# Designing a minibinder for a head-tail connector protein

The target is a head-tail connector protein from Bacillaceae.

Target sequence: MATAEELLPEVKEWLRVDGDDENKTILTLLYSAKSILKGSGVPEVTDTDDKELFEQYKLAIFLCVTHFHENRIPVVTGMTAANLPFSLQSIILQLKAGALPHEPRET

Starting binder: SMTKEELLKEAKKALKEAKKADKKGKVSKKLIKKIAKLAKAAIKLRRKTNPAFRKNPAKQILLQILLSQAIKRNSVMALKMIIRFIESI

In silico complex, binder last:
Amino acid sequence: MATAEELLPEVKEWLRVDGDDENKTILTLLYSAKSILKGSGVPEVTDTDDKELFEQYKLAIFLCVTHFHENRIPVVTGMTAANLPFSLQSIILQLKAGALPHEPRET
Amino acid sequence: SMTKEELLKEAKKALKEAKKADKKGKVSKKLIKKIAKLAKAAIKLRRKTNPAFRKNPAKQILLQILLSQAIKRNSVMALKMIIRFIESI
Repeated sequence: MATAEELLPEVKEWLRVDGDDENKTILTLLYSAKSILKGSGVPEVTDTDDKELFEQYKLAIFLCVTHFHENRIPVVTGMTAANLPFSLQSIILQLKAGALPHEPRET
Repeated sequence: SMTKEELLKEAKKALKEAKKADKKGKVSKKLIKKIAKLAKAAIKLRRKTNPAFRKNPAKQILLQILLSQAIKRNSVMALKMIIRFIESI
């Protein structure tokens, strides 16, 4: 399971944040990123599913959080992928294509 | 073409360089291009050695895009991810 609390130390490294003063704010950004991905059709991925998919899911989360944090974006209810730069929207679309149930090969 | 061991050596060398550049607050375009080449080489090696990965172009494209964006945001963390990816090949 990759809860926001479990991701917090690694995302702080991505953000280059020292100390604990921003933890609550960063947790809010983590929750918001997970919600945006879920609303875009990317379900939460755990480390017991596909390890490569899990790492890609984590990276997508971290890139969203980094975007919000670097740009001092306040997180609001109802934010969607459409509120993100095209580069992040593209990542979400590709992650959706790789993560969604798809027709298995028929052999 | 580079072996897993050669690629890992080059990625670890680049990580040391990226850490120094990051401490100075200045990661050059040349270093960013070098890291991108390492990421592409790692993906090519995985494609060569893993039939399931080779047959999944969506996964290959996703990884390329993710690593490209990661490199732009934090070259040190991107290299750490690239190294873990190489180690898993």

All structures and binding changes described here are computed predictions rather than measurements.

## The surface around target W14, L59 and L63

Problem 1. Binder M77, on helix 5, rests against target E10, E13 and W14. Is there any binding penalty from M77V?

Solution. None is predicted, and no bonus either, so the starting design remains the current lead. Valine keeps target E13 and W14 but loses E10, suggesting that methionine's extra reach is dispensable.

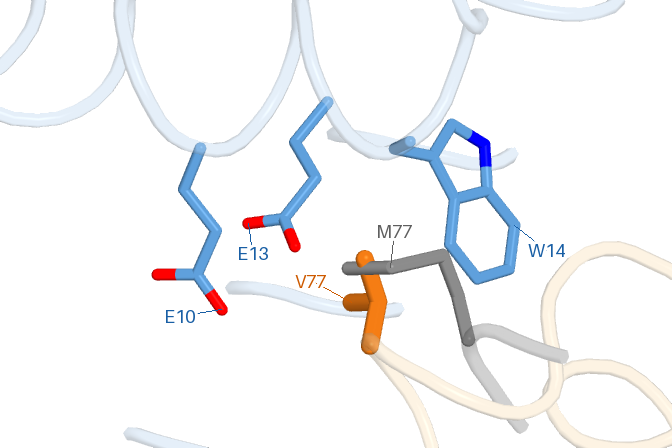
M77V is shown with the old side chain gray, the new one orange, and target E10, E13 and W14 blue. Each close-up shows one of several predicted models, with close polar atoms joined by dashes; the text follows the consensus of the predictions, so the two can differ.

Problem 2. Binder Q69, on helix 4, touches target L63. How would binding shift with Q69E?

Solution. It is predicted to strengthen, and Q69E joins the current lead. Glutamate contacts target L63, S87 and I91, a broader fit that may outweigh the loss of binder R73's salt bridge to target E70.

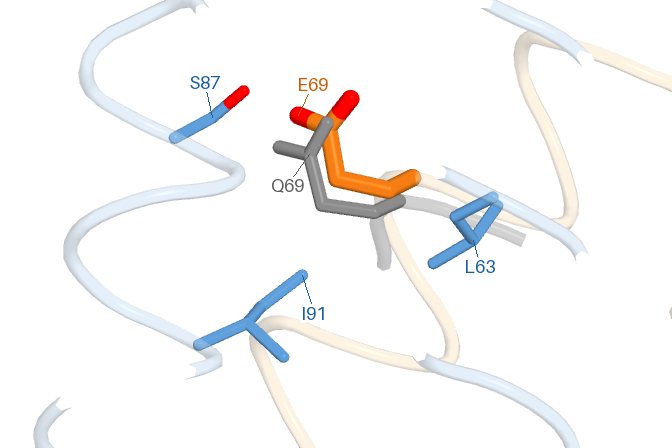
Q69E is shown beside target L63, S87 and I91.

Problem 3. Binder R46, on helix 2, forms a salt bridge with target E52. Binder R73, on helix 4, touches target L63 and T66 and makes a backbone hydrogen bond to R16. Is R46K with R73H worth synthesizing for tighter binding?

Solution. No, it is predicted to bind worse and is set aside. Lysine preserves the salt bridge, while histidine keeps only target T66. Histidine's shorter reach is the likelier cause, though this round cannot separate the mutations.

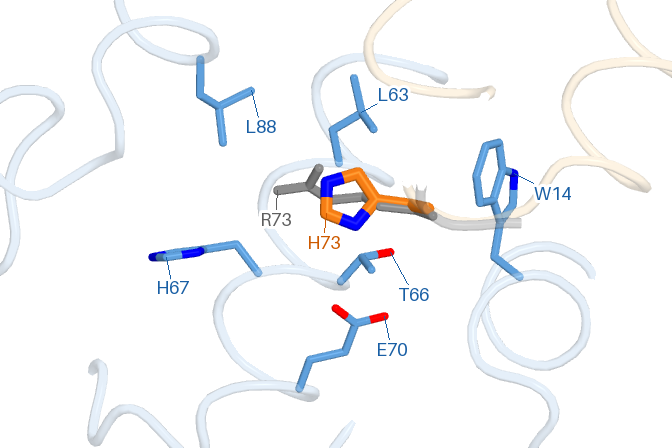
R73H is shown with nearby target residues, including W14, L63, T66 and E70.

Problem 4. Binder L67, on helix 4, has no lasting contact with the target. Would L67Y be a step backward?

Solution. No, it is a predicted step forward and enters the current lead. Tyrosine only grazes target L59, but binder N56 gains a hydrogen bond to the backbone of target G98, and binder L63 meets target Q56. The ring may help by adjusting how the helix sits.

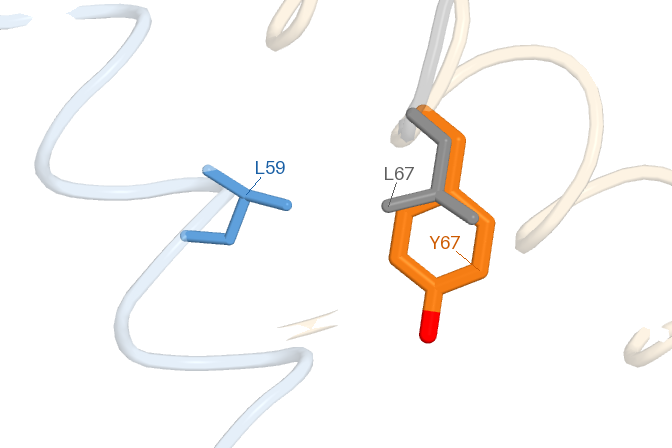
L67Y is shown beside target L59.

Problem 5. Binder M81, on helix 5, lies against target W14 and L59. Is M81Q bad news for binding?

Solution. No, predicted binding rises sharply, and the mutation is kept. Glutamine merely brushes target E10, W14 and E55, while binder Y67 settles onto target L59 and binder E69 hydrogen-bonds to target S87. A polar amide may suit these acidic neighbours, but the contacts do not explain so large a gain.

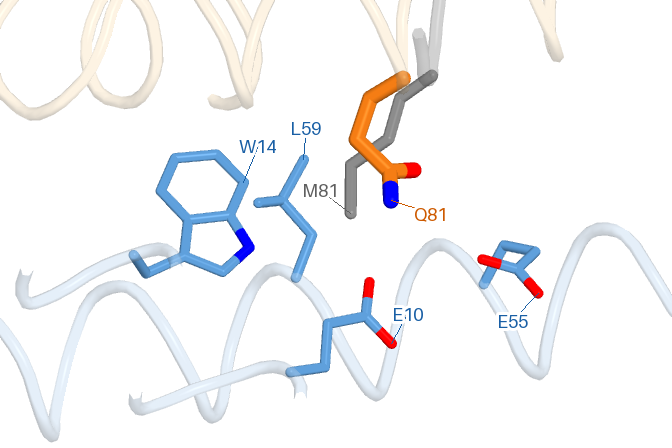
M81Q is shown among target E10, W14, E55 and L59.

## The edges near target E52, E55 and G98

Problem 6. Binder R46 pairs with target E52, and binder loop residue N56 hydrogen-bonds to the backbone of target G98. Is there any penalty from R46M with N56R?

Solution. Yes, a penalty is predicted, so neither is kept. Methionine makes no stable contact, and arginine lies against target H102 instead of bonding to G98. Either lost polar interaction could be responsible.

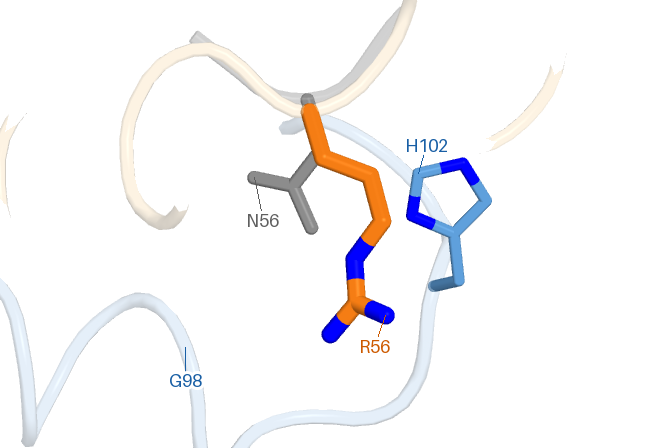
N56R is shown with target G98 and H102.

Problem 7. Binder R84, on helix 5, forms a salt bridge with target E55. How would binding shift with R84A?

Solution. It is expected to stay about the same, and the current lead stands. Alanine loses touch with the target, while binder K59 gains a salt bridge to target E52 and contact with G98. The original bridge may matter little, or these gains may offset its loss.

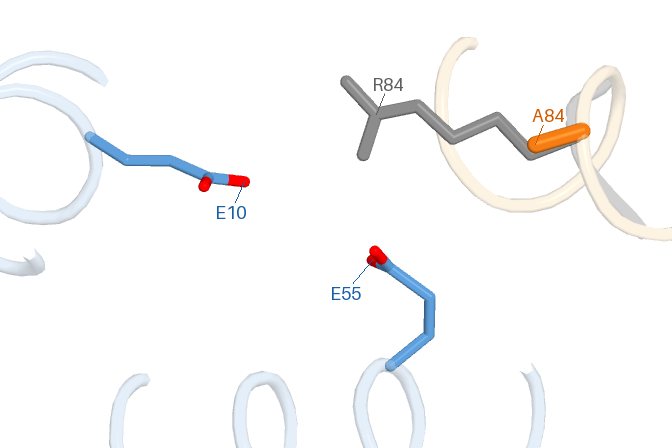
R84A is shown near target E10 and E55.

Problem 8. Binder A58, on helix 4, touches target A97, and binder M77 touches target E13 and W14. Is A58V with M77F worth making for tighter binding?

Solution. No, modelled binding is weaker, and both are dropped. Valine adds target Q94, and phenylalanine spreads across target E10, W14, L59 and F62. Binder E69 and N74 each lose a hydrogen bond, so added bulk at either site may displace useful interactions.

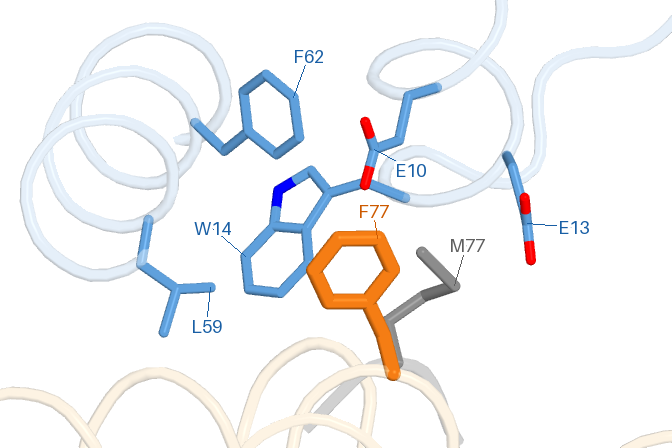
M77F is shown among target E10, E13, W14, L59 and F62.

Problem 9. Binder L63, on helix 4, rests on target Q56. Would L63R be a step backward?

Solution. Yes, predicted binding worsens, so leucine stays. Arginine keeps target Q56 and adds a salt bridge to E52. However, binder Y67 leaves target L59 and binder R84 nears the similarly charged target K58, which may cost more than the bridge provides.

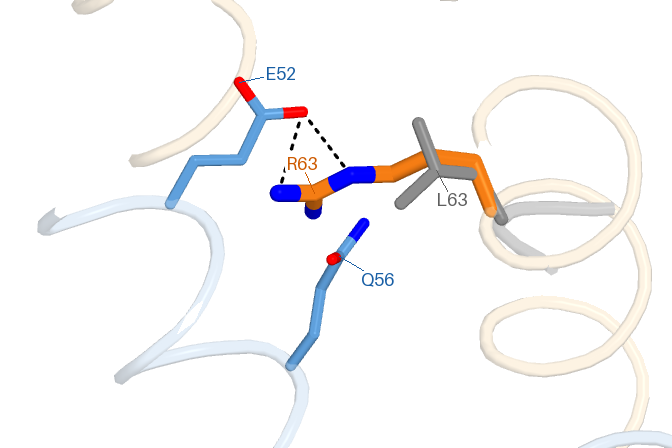
L63R is shown beside target E52 and Q56.

Problem 10. Binder A58 sets its methyl group against target A97. Is A58L bad news for binding?

Solution. Yes, computed binding suffers badly, and alanine stays. Leucine loses target A97 and only skims Q94, while binder R84 again approaches target K58. The site probably lacks room for a larger side chain, which would also fit round 8.

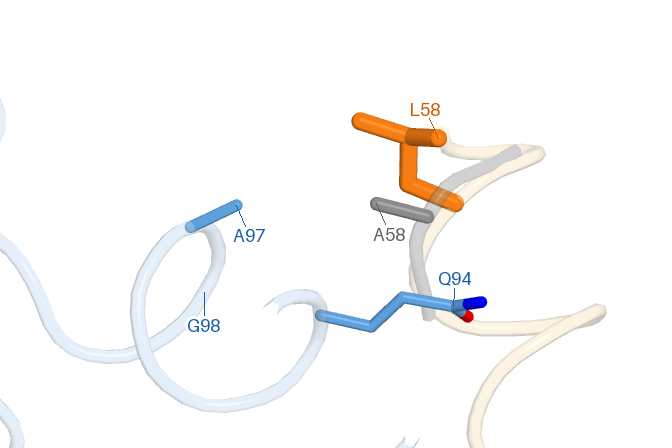
A58L is shown with target Q94, A97 and G98.

## Binder helix 4 and its neighbours

Problem 11. Binder L62 nestles among target Q56, I91, Q94 and L95. Binder loop residue N74 touches target W14 and R16 and hydrogen-bonds to the backbone of E13 and W14. Does L62F with N74K carry a penalty?

Solution. Yes, a large one is predicted, and the pair is rejected. Phenylalanine keeps leucine's partners. Lysine gains a salt bridge to target E70 but gives up the backbone bonds and puts positive charge beside target R16. That points toward N74K, although this round does not isolate it.

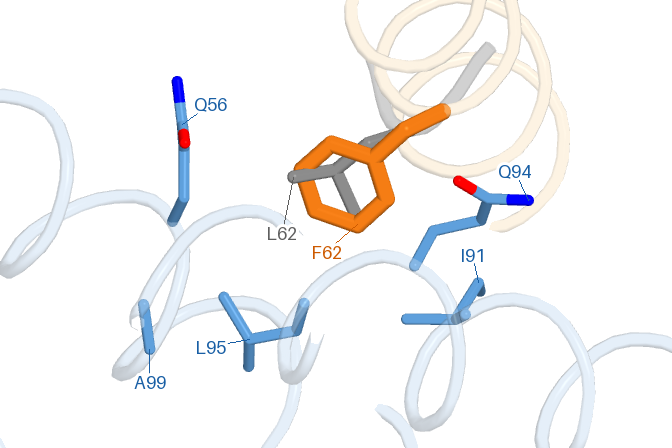
L62F is shown among target Q56, I91, Q94, L95 and A99.

Problem 12. Binder R46 pairs with target E52, and binder L66 sits against target Q56, L59 and I91. How would binding shift with R46Y and L66F?

Solution. It is predicted to weaken greatly, so the current lead stands. Tyrosine cannot form the salt bridge and hardly reaches target E52. Phenylalanine adds target A60 and L63, but binder L62 loses target Q56 and L95. Crowding, the missing charge or both may be responsible.

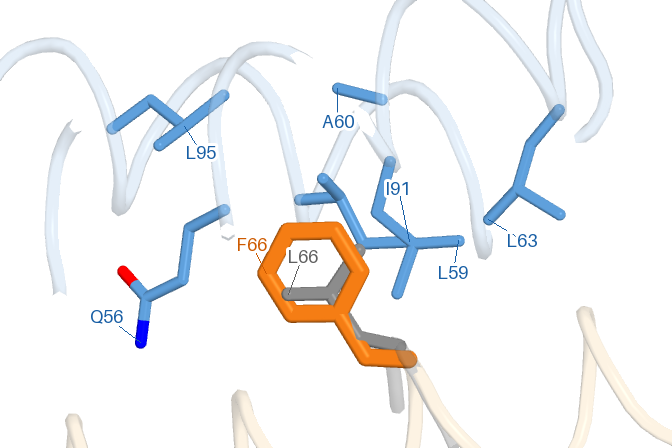
L66F is shown among target Q56, L59, A60, L63, I91 and L95.

Problem 13. Binder Y67 leans on target L59. Is Y67R worth synthesizing for tighter binding?

Solution. No, it is expected to bind far worse, and tyrosine stays. The variant cannot be placed reliably on the target, so its contacts are unknown. A flexible, charged side chain is plausibly a poor partner for leucine.

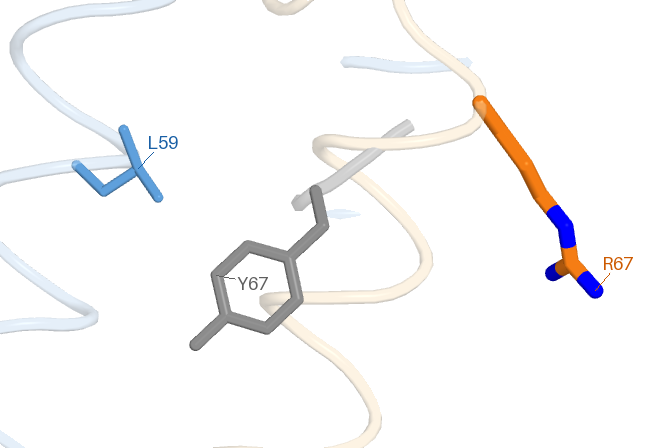
Y67R is laid onto the earlier design's pose, beside target L59.

Problem 14. Binder L62 contacts target Q56, I91, Q94 and L95, and binder R84 pairs with target E55. Would L62F with R84K be a step backward?

Solution. No, predicted binding improves, and both enter the current lead. Each new residue keeps its predecessor's partners. Binder N56 and K59 gain packing around target G98, while binder L66, E69 and A70 give up some contact. A subtle reseating may explain the gain, but neither mutation can be credited alone. The result does deepen the suspicion of N74K in round 11.

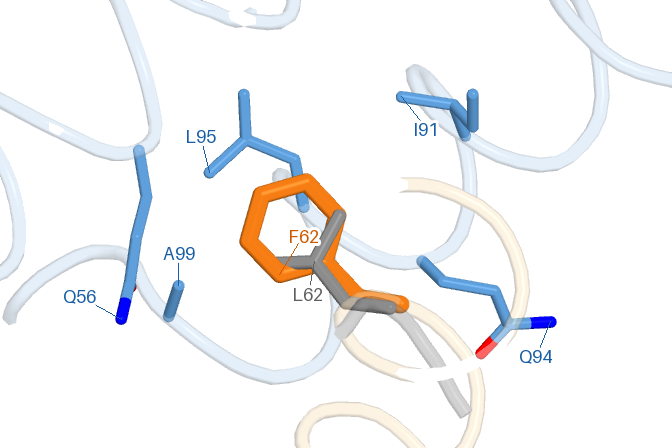
L62F is shown with target Q56, I91, Q94, L95 and A99.

Problem 15. Binder L63 touches target Q56. Is L63Y bad news for binding?

Solution. Yes, modelled binding suffers, and leucine remains. Tyrosine hydrogen-bonds to target E52 and Q56, and the contacts lost in round 14 return. Yet binder N56 and A58 let go of target G98 and A97. As with arginine here, local gains seem to come at a greater cost elsewhere.

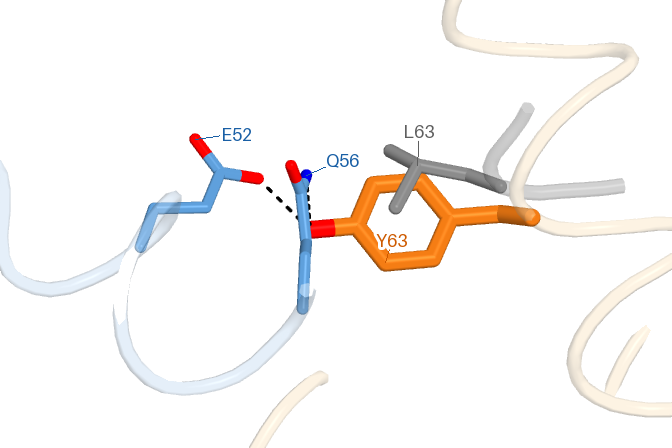
L63Y is shown beside target E52 and Q56.

Problem 16. Binder F62 fits against target Q56, I91, Q94 and L95. Is there any penalty from F62H?

Solution. Yes, one is predicted, so phenylalanine stays. Histidine hydrogen-bonds to target Q56 and keeps I91 and Q94 but loses L95, and other contacts shift as in round 15. A smaller, polar ring probably covers this partly hydrophobic patch less well.

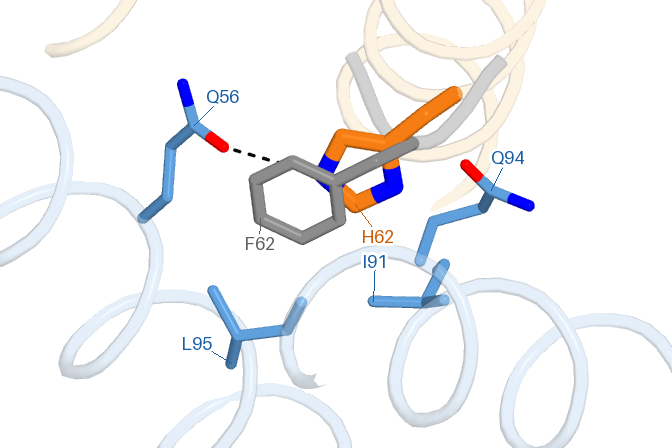
F62H is shown among target Q56, I91, Q94 and L95.

Problem 17. Binder L66 now rests on target Q56, L59 and A60. How would binding shift with L66I?

Solution. It is predicted to fall steeply, and leucine is retained. Isoleucine trades target Q56 for L63 and I91, while binder I65, E69 and Q81 each lose a contact. Branching next to the backbone may disturb the helix's fit, even at the same side-chain size.

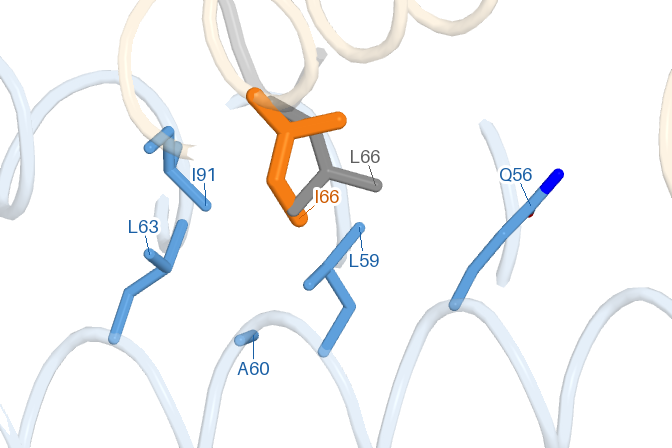
L66I is shown among target Q56, L59, A60, L63 and I91.

Problem 18. Binder D22, on helix 1, forms a salt bridge with target R16, and binder A70 lightly touches target W14, L59 and L63. Is D22S with A70T worth making for tighter binding?

Solution. No, it is predicted to bind far worse, and neither is kept. Serine loses the bridge and only brushes target R16. Threonine presses on target W14 and L63, while contacts with target G98 and S87 slip elsewhere. Lost charge, added bulk or both could explain the drop.

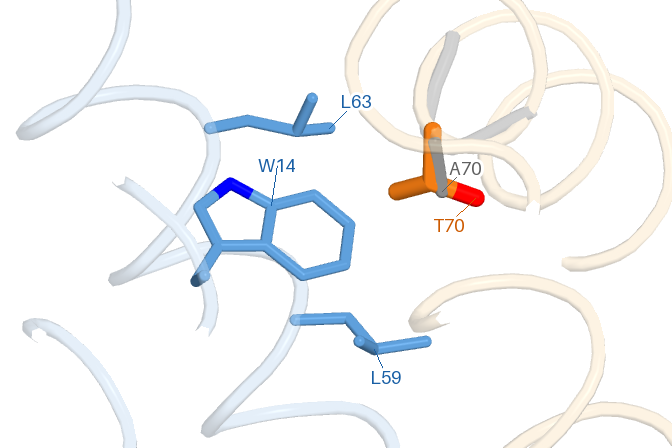
A70T is shown with target W14, L59 and L63.

## The whole interface

The best design overall comes from round 14 and carries L62F, L67Y, Q69E, M81Q and R84K. It is predicted to bind far better than the start, with a confidently modelled interface.

Final binder: SMTKEELLKEAKKALKEAKKADKKGKVSKKLIKKIAKLAKAAIKLRRKTNPAFRKNPAKQIFLQILYSEAIKRNSVMALKQIIKFIESI

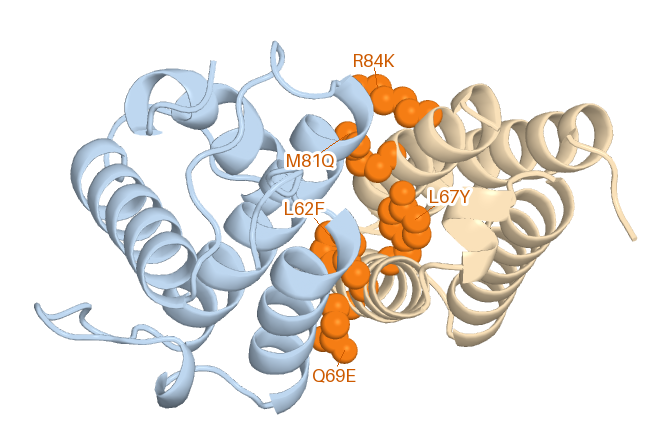
The final complex is shown with the target pale blue, the binder pale orange and the side chains that differ from the start as orange spheres.

The predictions favor an interface carried by binder helix 4, with closely fitted hydrophobic side chains. Phenylalanine or leucine at 62 covers target I91 and L95, and leucine at 63 rests on target Q56. Leucine at 66 and tyrosine at 67 both meet target L59. Alanine is favored at 58, and possibly at 70, where the evidence comes only from a paired mutation.

Around this core, the predictions favor polar residues: glutamate at 69 beside target S87, and glutamine at 81, which hydrogen-bonds to target E55 in the final model. Paired mutations suggest keeping the backbone bonds made by binder N56, R73 and N74, along with the salt bridges from binder D22 and R46 to target R16 and E52, respectively. Binder positions 77 and 84 appear to tolerate smaller side chains.

The changes to avoid in the binder, by these predictions, are extra bulk at 58, histidine at 62, arginine or tyrosine at 63, isoleucine at 66, arginine at 67 and probably lysine at 74. A new contact seems to be worth little when it displaces better ones nearby.